Shaping a minibinder against a MarR family regulator from Knoellia

The target was a transcriptional regulator from Knoellia, a member of the MarR family of DNA-binding proteins. The binder was a helical miniprotein of 83 residues.

Target sequence: MGNEKQVDAGREQVDTDAFLRSVARLHRLATRNAANLDVPPAQMRLLALVSDLGPARIGDLAEADHSSQPTMTTQVQRAEAHGWLTRTPDPDDARASLIALSPKGGRQLAAARAARTAAIAPLFAELGPRDAATLNRAVAIVDRLLTNPSPD

Starting binder: MSEEIKKVLKEAIKELSKEELEALIETASKHPGVIFPVLDDPEATLEEAVQFFEQNARIFEKADPELAKALEKLAKKLKEALA

Co-folded model of the target and the binder:
């Protein structure tokens, strides 16, 4: 006799494993199909990280990235050499610097994001309006979940 | 640096107090990353230059008020040219 445990019948649940798998596959497709901008992926991830957190110390960037401070220092130096990141003195700590996007780095990051979106846009162009509306509602729900964490 | 940004900054510098100008010059010498990313970028737009100087003005607002005032005046002049 095959028994499946009943899930909480008072609440419909999202298949989170399937959701995460589909999102991961879509993201990989978008990344693989994006026009190559002659920028290493690690450098693009660094620019995105600095966009989110900057102006920030290298130690804070390393912590957020789960990488060592020497590794982050090397990556920051590479991006600075390309003119993508700026370094300013940290007025609260004379031995530290704050890392931020330069205008050129901001344009580079924006171009990479646009290329990724353009790479998958044809996939979505064949949707009917009901499916497109459903996906847009799903995006809005995910955005709400990520910006309004549940109070406890 | 675009010619439009260069022209606006040359005029903005004339409007700085002596103390603001001295702070800006000292910073250009000691900490080029505060100023030169815009000046050295031939593709920089007015919008990008405004954002750059506003961000740096906020960083120094308490620690170096004369520098922050200088950077704010540069950003304000650039913002006026946008309109």
């Amino acid at each position: 006799m095959g028994n499946e445990k009943q899930v909480d019948a008072g609440r419909e649940q999202v298949d989170t494993d399937a959701f995460l798998r589909s999102v991961a596959r879509l993201h990989r497709l978008a990344t693989r199909n994006a026009a190559n901008l002659d920028v290493p992926p690690a450098q693009m991830r660094l620019l995105a990280l600095v966009s989110d957190l900057g102006p920030a110390r290298i130690g804070d960037l390393a912590e957020a990235d789960h990488s060592s401070q020497p590794t982050m220092t090397t990556q920051v130096q590479r991006a600075e050499a390309h003119g993508w990141l700026t370094r300013t003195p940290d007025p609260d700590d004379a031995r530290a610097s704050l890392i931020a996007l330069s205008p050129k780095g901001g344009r580079q990051l924006a171009a990479a994001r646009a290329a990724r979106t353009a790479a998958i846009a044809p996939l979505f162009a064949e949707l009917g309006p009901r499916d497109a509306a459903t996906l847009n509602r799903a995006v809005a729900i995910v955005d709400r979940l990520l910006t309004n964490p549940s109070p406890d | 640096m675009s010619e439009e940004i260069k022209k606006v900054l040359k005029e903005a510098i004339k409007e700085l107090s002596k103390e603001e100008l001295e702070a800006l010059i000292e910073t250009a010498s000691k900490h080029p990353g505060v100023i030169f990313p815009v000046l050295d970028d031939p593709e920089a737009t007015l919008e990008e230059a405004v954002q750059f100087f506003e961000q740096n003005a906020r960083i120094f607002e308490k620690a170096d008020p004369e520098l922050a005032k200088a950077l704010e005046k540069l950003a304000k002049k650039l913002k006026e040219a946008l309109a």

The site on the target combined strand residues (T86 to P89, L98, A100 and L101), loop residues (P55, P91 and S102) and a stretch of helix (P103, K104 and R107). Every structure and outcome here was computed by a prediction model, and none was measured in a lab. Each variant was built on and compared with the best design so far, called the template. Mutations always refer to the binder.

Variant 1. V34A+I59M changed two hydrophobic residues: V34, in helix 3, rested on the target's T88, and I59, in helix 4, lay against its P55 and P91. The pair scored far below the starting design, and the model could not place the binder reliably. Alanine gives up bulk and methionine trades a branched shape for a flexible chain, so either could have loosened the fit.

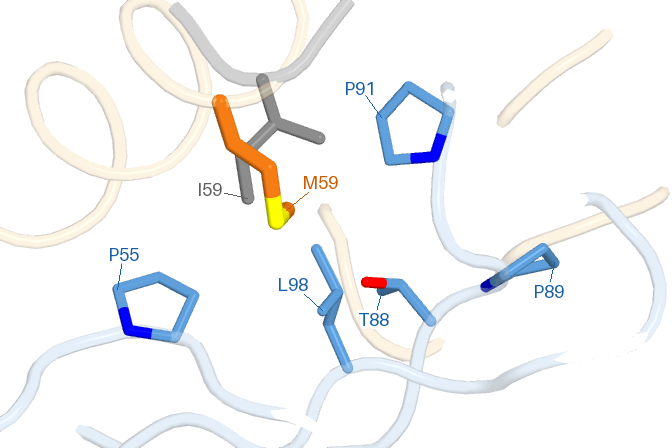
I59M near the target's P55, P89 and P91, with the old side chain gray, the new one orange and target residues blue. Dashes in these pictures mark polar contacts in a single prediction; some don't hold up in repeat predictions, and the text doesn't count them.

Variant 2. P37A replaced a proline in helix 3 that sat against the target's T86. The predicted loss was large, and no dependable binding arrangement emerged. Proline both offers a compact nonpolar surface and restrains the backbone, and alanine probably fell short in one or both roles.

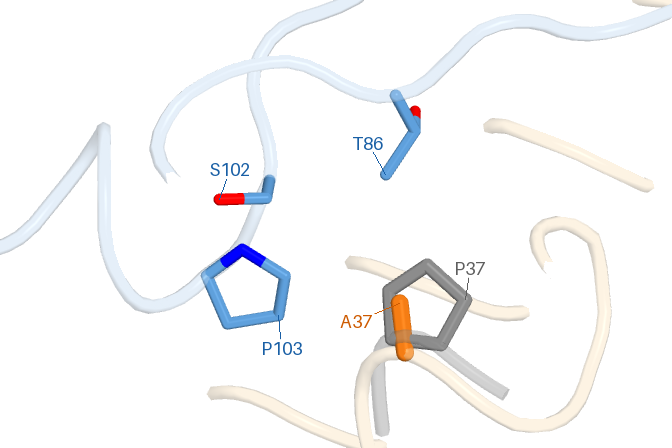
P37A with the target's T86, S102 and P103.

Variant 3. A44V+F60Y altered a loop alanine that only grazed the target's R107 and a helix 4 phenylalanine that leaned on its P89. The modelled interface improved, and this variant became the template. V44 settled against the target's P103, while Y60 kept P89, reached P91 and hydrogen bonded to the P89 backbone. Proline rings suit nonpolar and aromatic partners, and tyrosine adds a hydroxyl without giving up the ring. Either mutation, or both, could have supplied the gain.

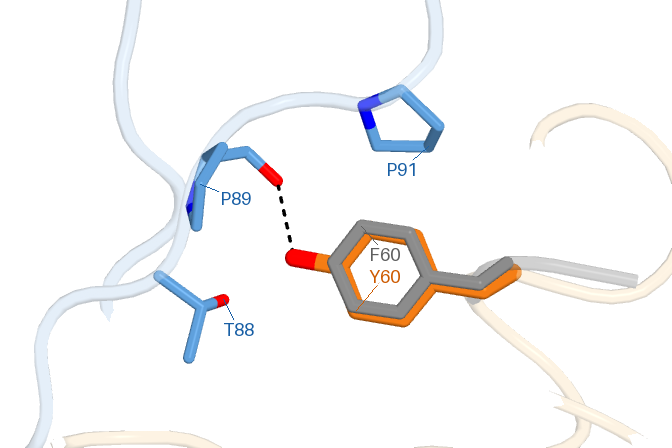
F60Y beside the target's T88, P89 and P91.

Variant 4. H31Q exchanged a loop histidine in contact with the target's P89 for glutamine. By the model, this binder was less likely to bind than the template. Q31 still met P89, though the binder's E48 lost touch with the target's P103. A flat histidine ring may cover proline better than a flexible amide does, but the contacts did not clearly explain the drop.

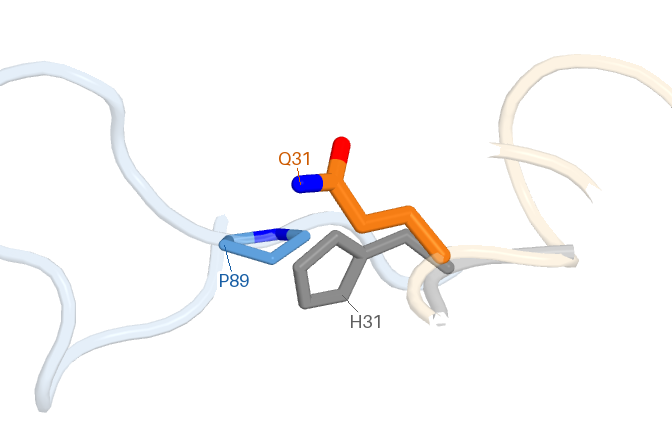
H31Q next to the target's P89.

Variant 5. F52L+Y60V swapped out two aromatic residues of helix 4. In the template, F52 lay across the target's T86 and P103, and Y60 engaged P89 and P91. The modelled interface deteriorated sharply, leaving the binder's position uncertain. Both replacements were still hydrophobic, which suggested that ring shape, reach or the tyrosine hydroxyl mattered beyond simple greasiness.

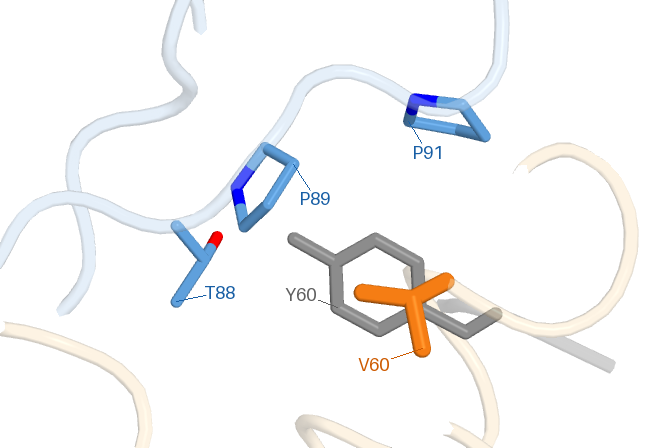
Y60V with the target's T88, P89 and P91.

Variant 6. D41V+E48F put nonpolar side chains in place of two acids. D41, in a loop, and E48, in helix 4, each formed a salt bridge with the target's R107, and E48 also pressed against that arginine and P103. The combination was computed to be strongly unfavorable, with no trustworthy complex. Neither valine nor phenylalanine can balance arginine's positive charge, a likely cause, although the bulky new ring might also have crowded the site.

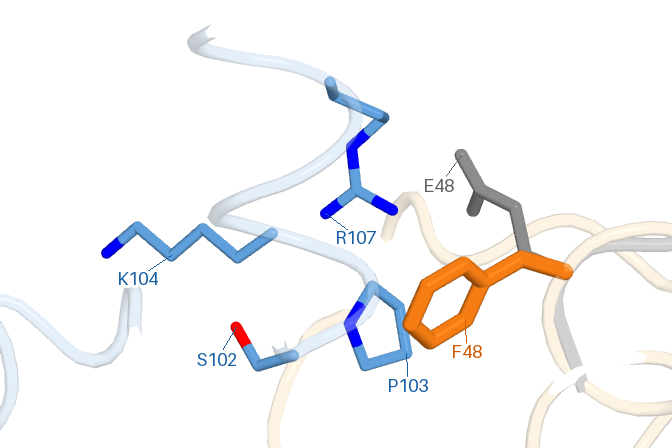
E48F laid onto the earlier design's pose, near the target's P103, K104 and R107.

Variant 7. F52M changed only the phenylalanine that spanned the target's T86 and P103. It scored below the template. M52 no longer held T86 and merely brushed P103. A broad, rigid ring apparently filled the space between the target's strand and helix better than a slender, flexible chain could.

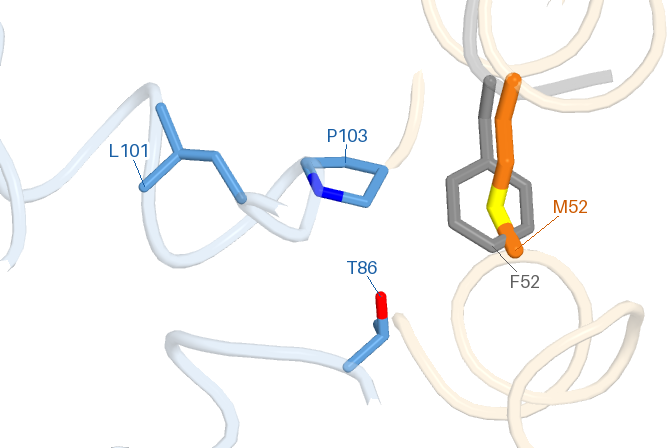
F52M among the target's T86, L101 and P103.

Variant 8. E43K+F52E reversed the charge of a loop glutamate paired with the target's R107 and put an acid in place of the ring over T86 and P103. A large predicted loss followed, and the model found no convincing way to dock the binder. Lysine would be expected to repel R107, and glutamate would bring a charge to a spot where it could be poorly solvated. Their separate costs remained unknown.

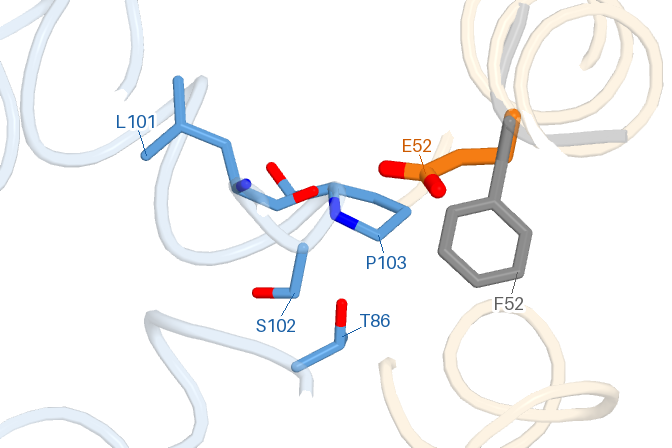
F52E laid onto the earlier design's pose, with the target's T86, L101 and P103.

Variant 9. E48K+Y60T acted on both ends of the site, at the glutamate bridged to the target's R107 and the tyrosine against its P89 and P91. The result was far less likely to bind, by the model, and its placement was unreliable. K48 would set one positive charge against another. Threonine keeps a hydroxyl, but on a side chain probably too short to stand in for tyrosine.

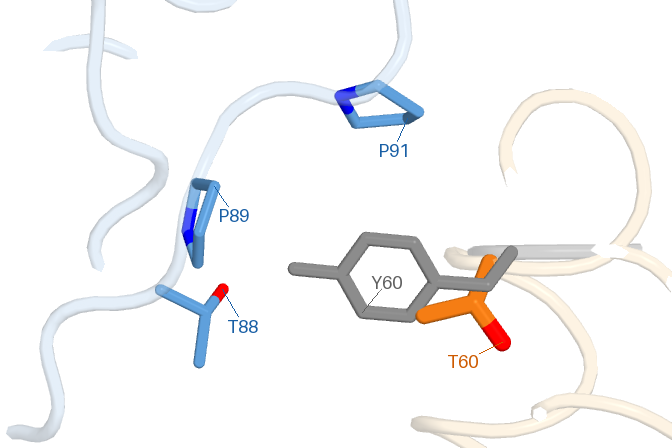
Y60T laid onto the earlier design's pose, beside the target's T88, P89 and P91.

Variant 10. V44P+I59G replaced the loop valine on the target's P103 and the isoleucine on its P55 and P91. This pair scored far below the template and gave no credible bound structure. Glycine removes the side chain altogether and tends to destabilize helices, while proline could have reshaped the loop that carried D41 and E43. Either effect might have been enough.

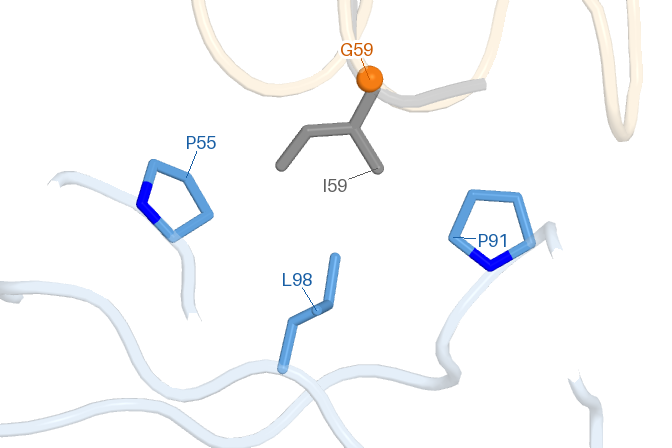
I59G laid onto the earlier design's pose, near the target's P55, P91 and L98.

Variant 11. D64K flipped the charge of a loop residue that had no consistent contact with the target. The modelled interface was essentially unchanged, and the template stayed as it was. K64 just skimmed the target's P89. The position seemed to lie at the rim, where either charge could be accommodated by solvent.

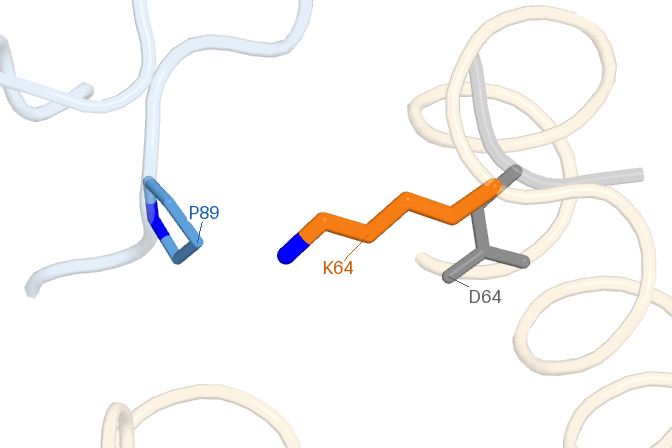
D64K and the target's P89.

Variant 12. E43V substituted valine for the loop glutamate that formed a salt bridge with the target's R107. The mutation was computed to be unfavorable. V43 made only glancing contact with the arginine, and the salt bridge was gone. With no other mutation involved, this suggested that E43's charge contributed even with D41 and E48 still present.

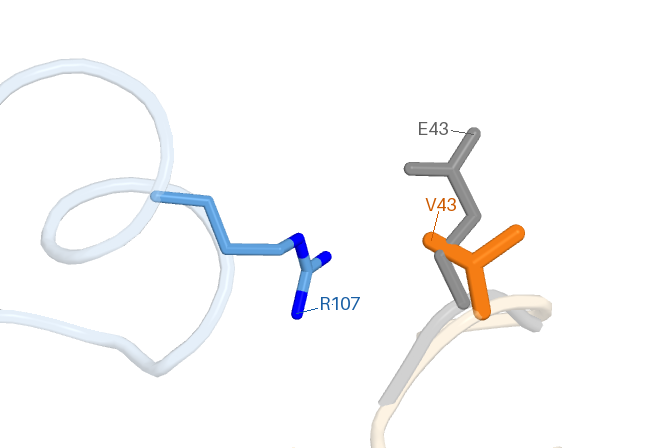
E43V facing the target's R107.

Variant 13. N56M placed methionine at a helix 4 position where asparagine had made no lasting contact with the target. The predicted gain was large, and the variant became the template, with A44V and F60Y carried along. M56 nestled against the target's T88. The binder's G33 backbone also gained a hydrogen bond to the target's T86, and Y60 gained one to T88, while E48 slipped away from P103. The longer, nonpolar side chain probably filled unused space by the threonine and helped seat the binder against the strand.

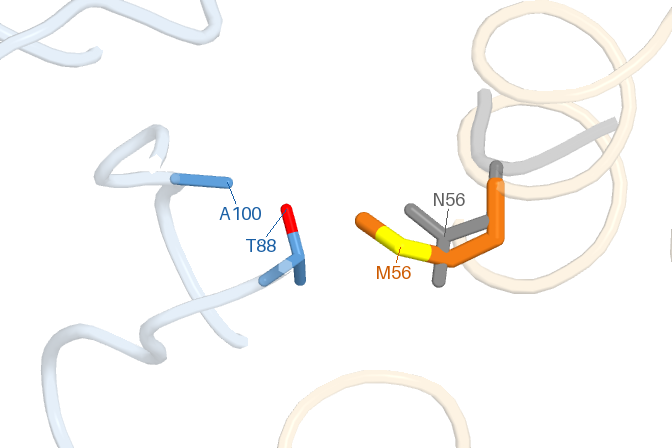
N56M with the target's T88 and A100.

Variant 14. G33Y+E48L changed the helix 3 glycine whose backbone now bonded to the target's T86, together with the glutamate paired with R107. The modelled interface deteriorated badly, and the binder had no well-defined position. A tyrosine might not fit where the backbone approached the strand so closely, and leucine could not form a salt bridge. The damage could not be assigned to either alone.

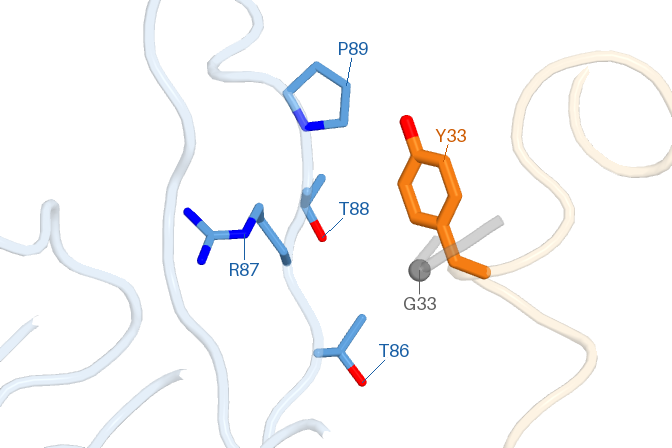
G33Y alongside the target's T86, R87, T88 and P89.

Variant 15. V34L+P37L enlarged two helix 3 residues, the valine on the target's T88 and the proline on its T86. By the model, binding became much less likely, and no complex could be predicted with confidence. The leucines may have been too bulky for this close approach. Read with variants 1 and 2, which used alanine, the result hinted at a need for a particular shape here, or for proline's hold on the backbone.

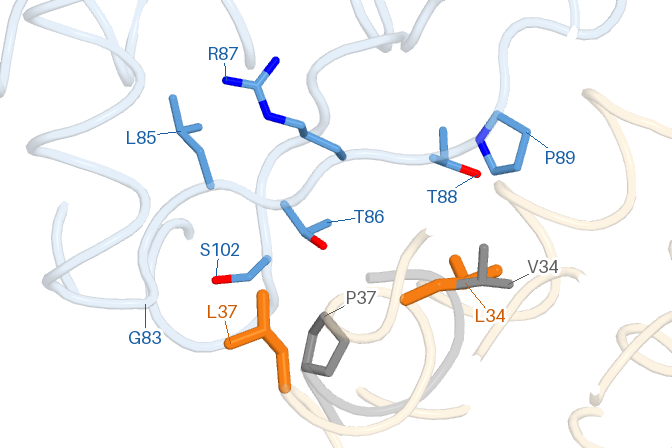
V34L+P37L against the target's T86, T88 and P89.

Variant 16. E43V+V44N altered neighboring loop residues, the glutamate bridged to the target's R107 and the valine resting on its P103. The outcome was a predicted loss. V43 again only grazed R107, and N44 hydrogen bonded to that arginine instead of covering P103. E43V had been unfavorable by itself, so the effect of V44N was unclear, but the new hydrogen bond did not make up the deficit.

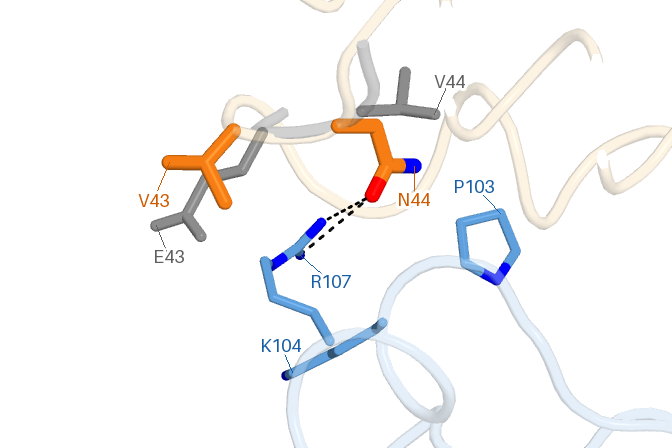
E43V+V44N near the target's P103, K104 and R107.

The best design overall was variant 13, which carried A44V+N56M+F60Y. It scored far above the starting design, and its interface was predicted with confidence.

Final binder: MSEEIKKVLKEAIKELSKEELEALIETASKHPGVIFPVLDDPEVTLEEAVQFFEQMARIYEKADPELAKALEKLAKKLKEALA

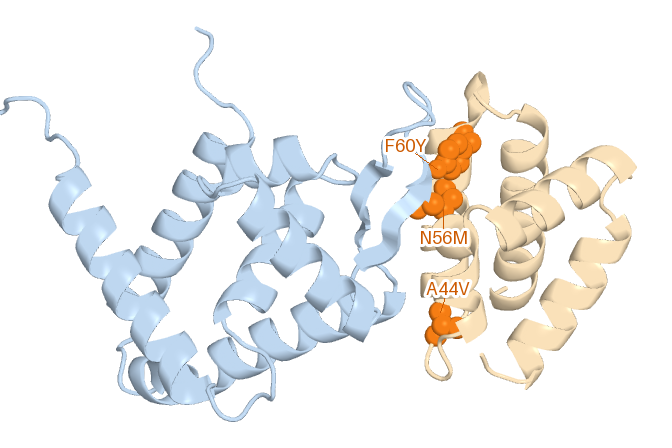
The whole final complex, with the target pale blue, the binder pale orange and the side chains that differ from the start as orange spheres.

For this target, the predictions favored close nonpolar coverage of its threonines and prolines. The clearest evidence was for methionine at binder position 56 against T88, phenylalanine at 52 across T86 and P103, proline at 37 on T86, and histidine over glutamine at 31 beside P89. Tyrosine at 60, offering a ring to P89 and P91 and hydrogen bonds to the strand, was favored together with valine at 44 on P103. G33, V34 and I59 also looked worth keeping, though they were only changed in pairs. The binder's Q55 and A63 touched the target's P55 and P91, respectively, but went untested.

Around the target's R107, the predictions favored acids at binder positions 41, 43 and 48, with only E43 tested alone. They argued against putting nonpolar or positive residues there, replacing the rings at 52 and 60 with nonaromatic side chains, or resizing the compact residues of helix 3. Position 64 appeared to accept either charge.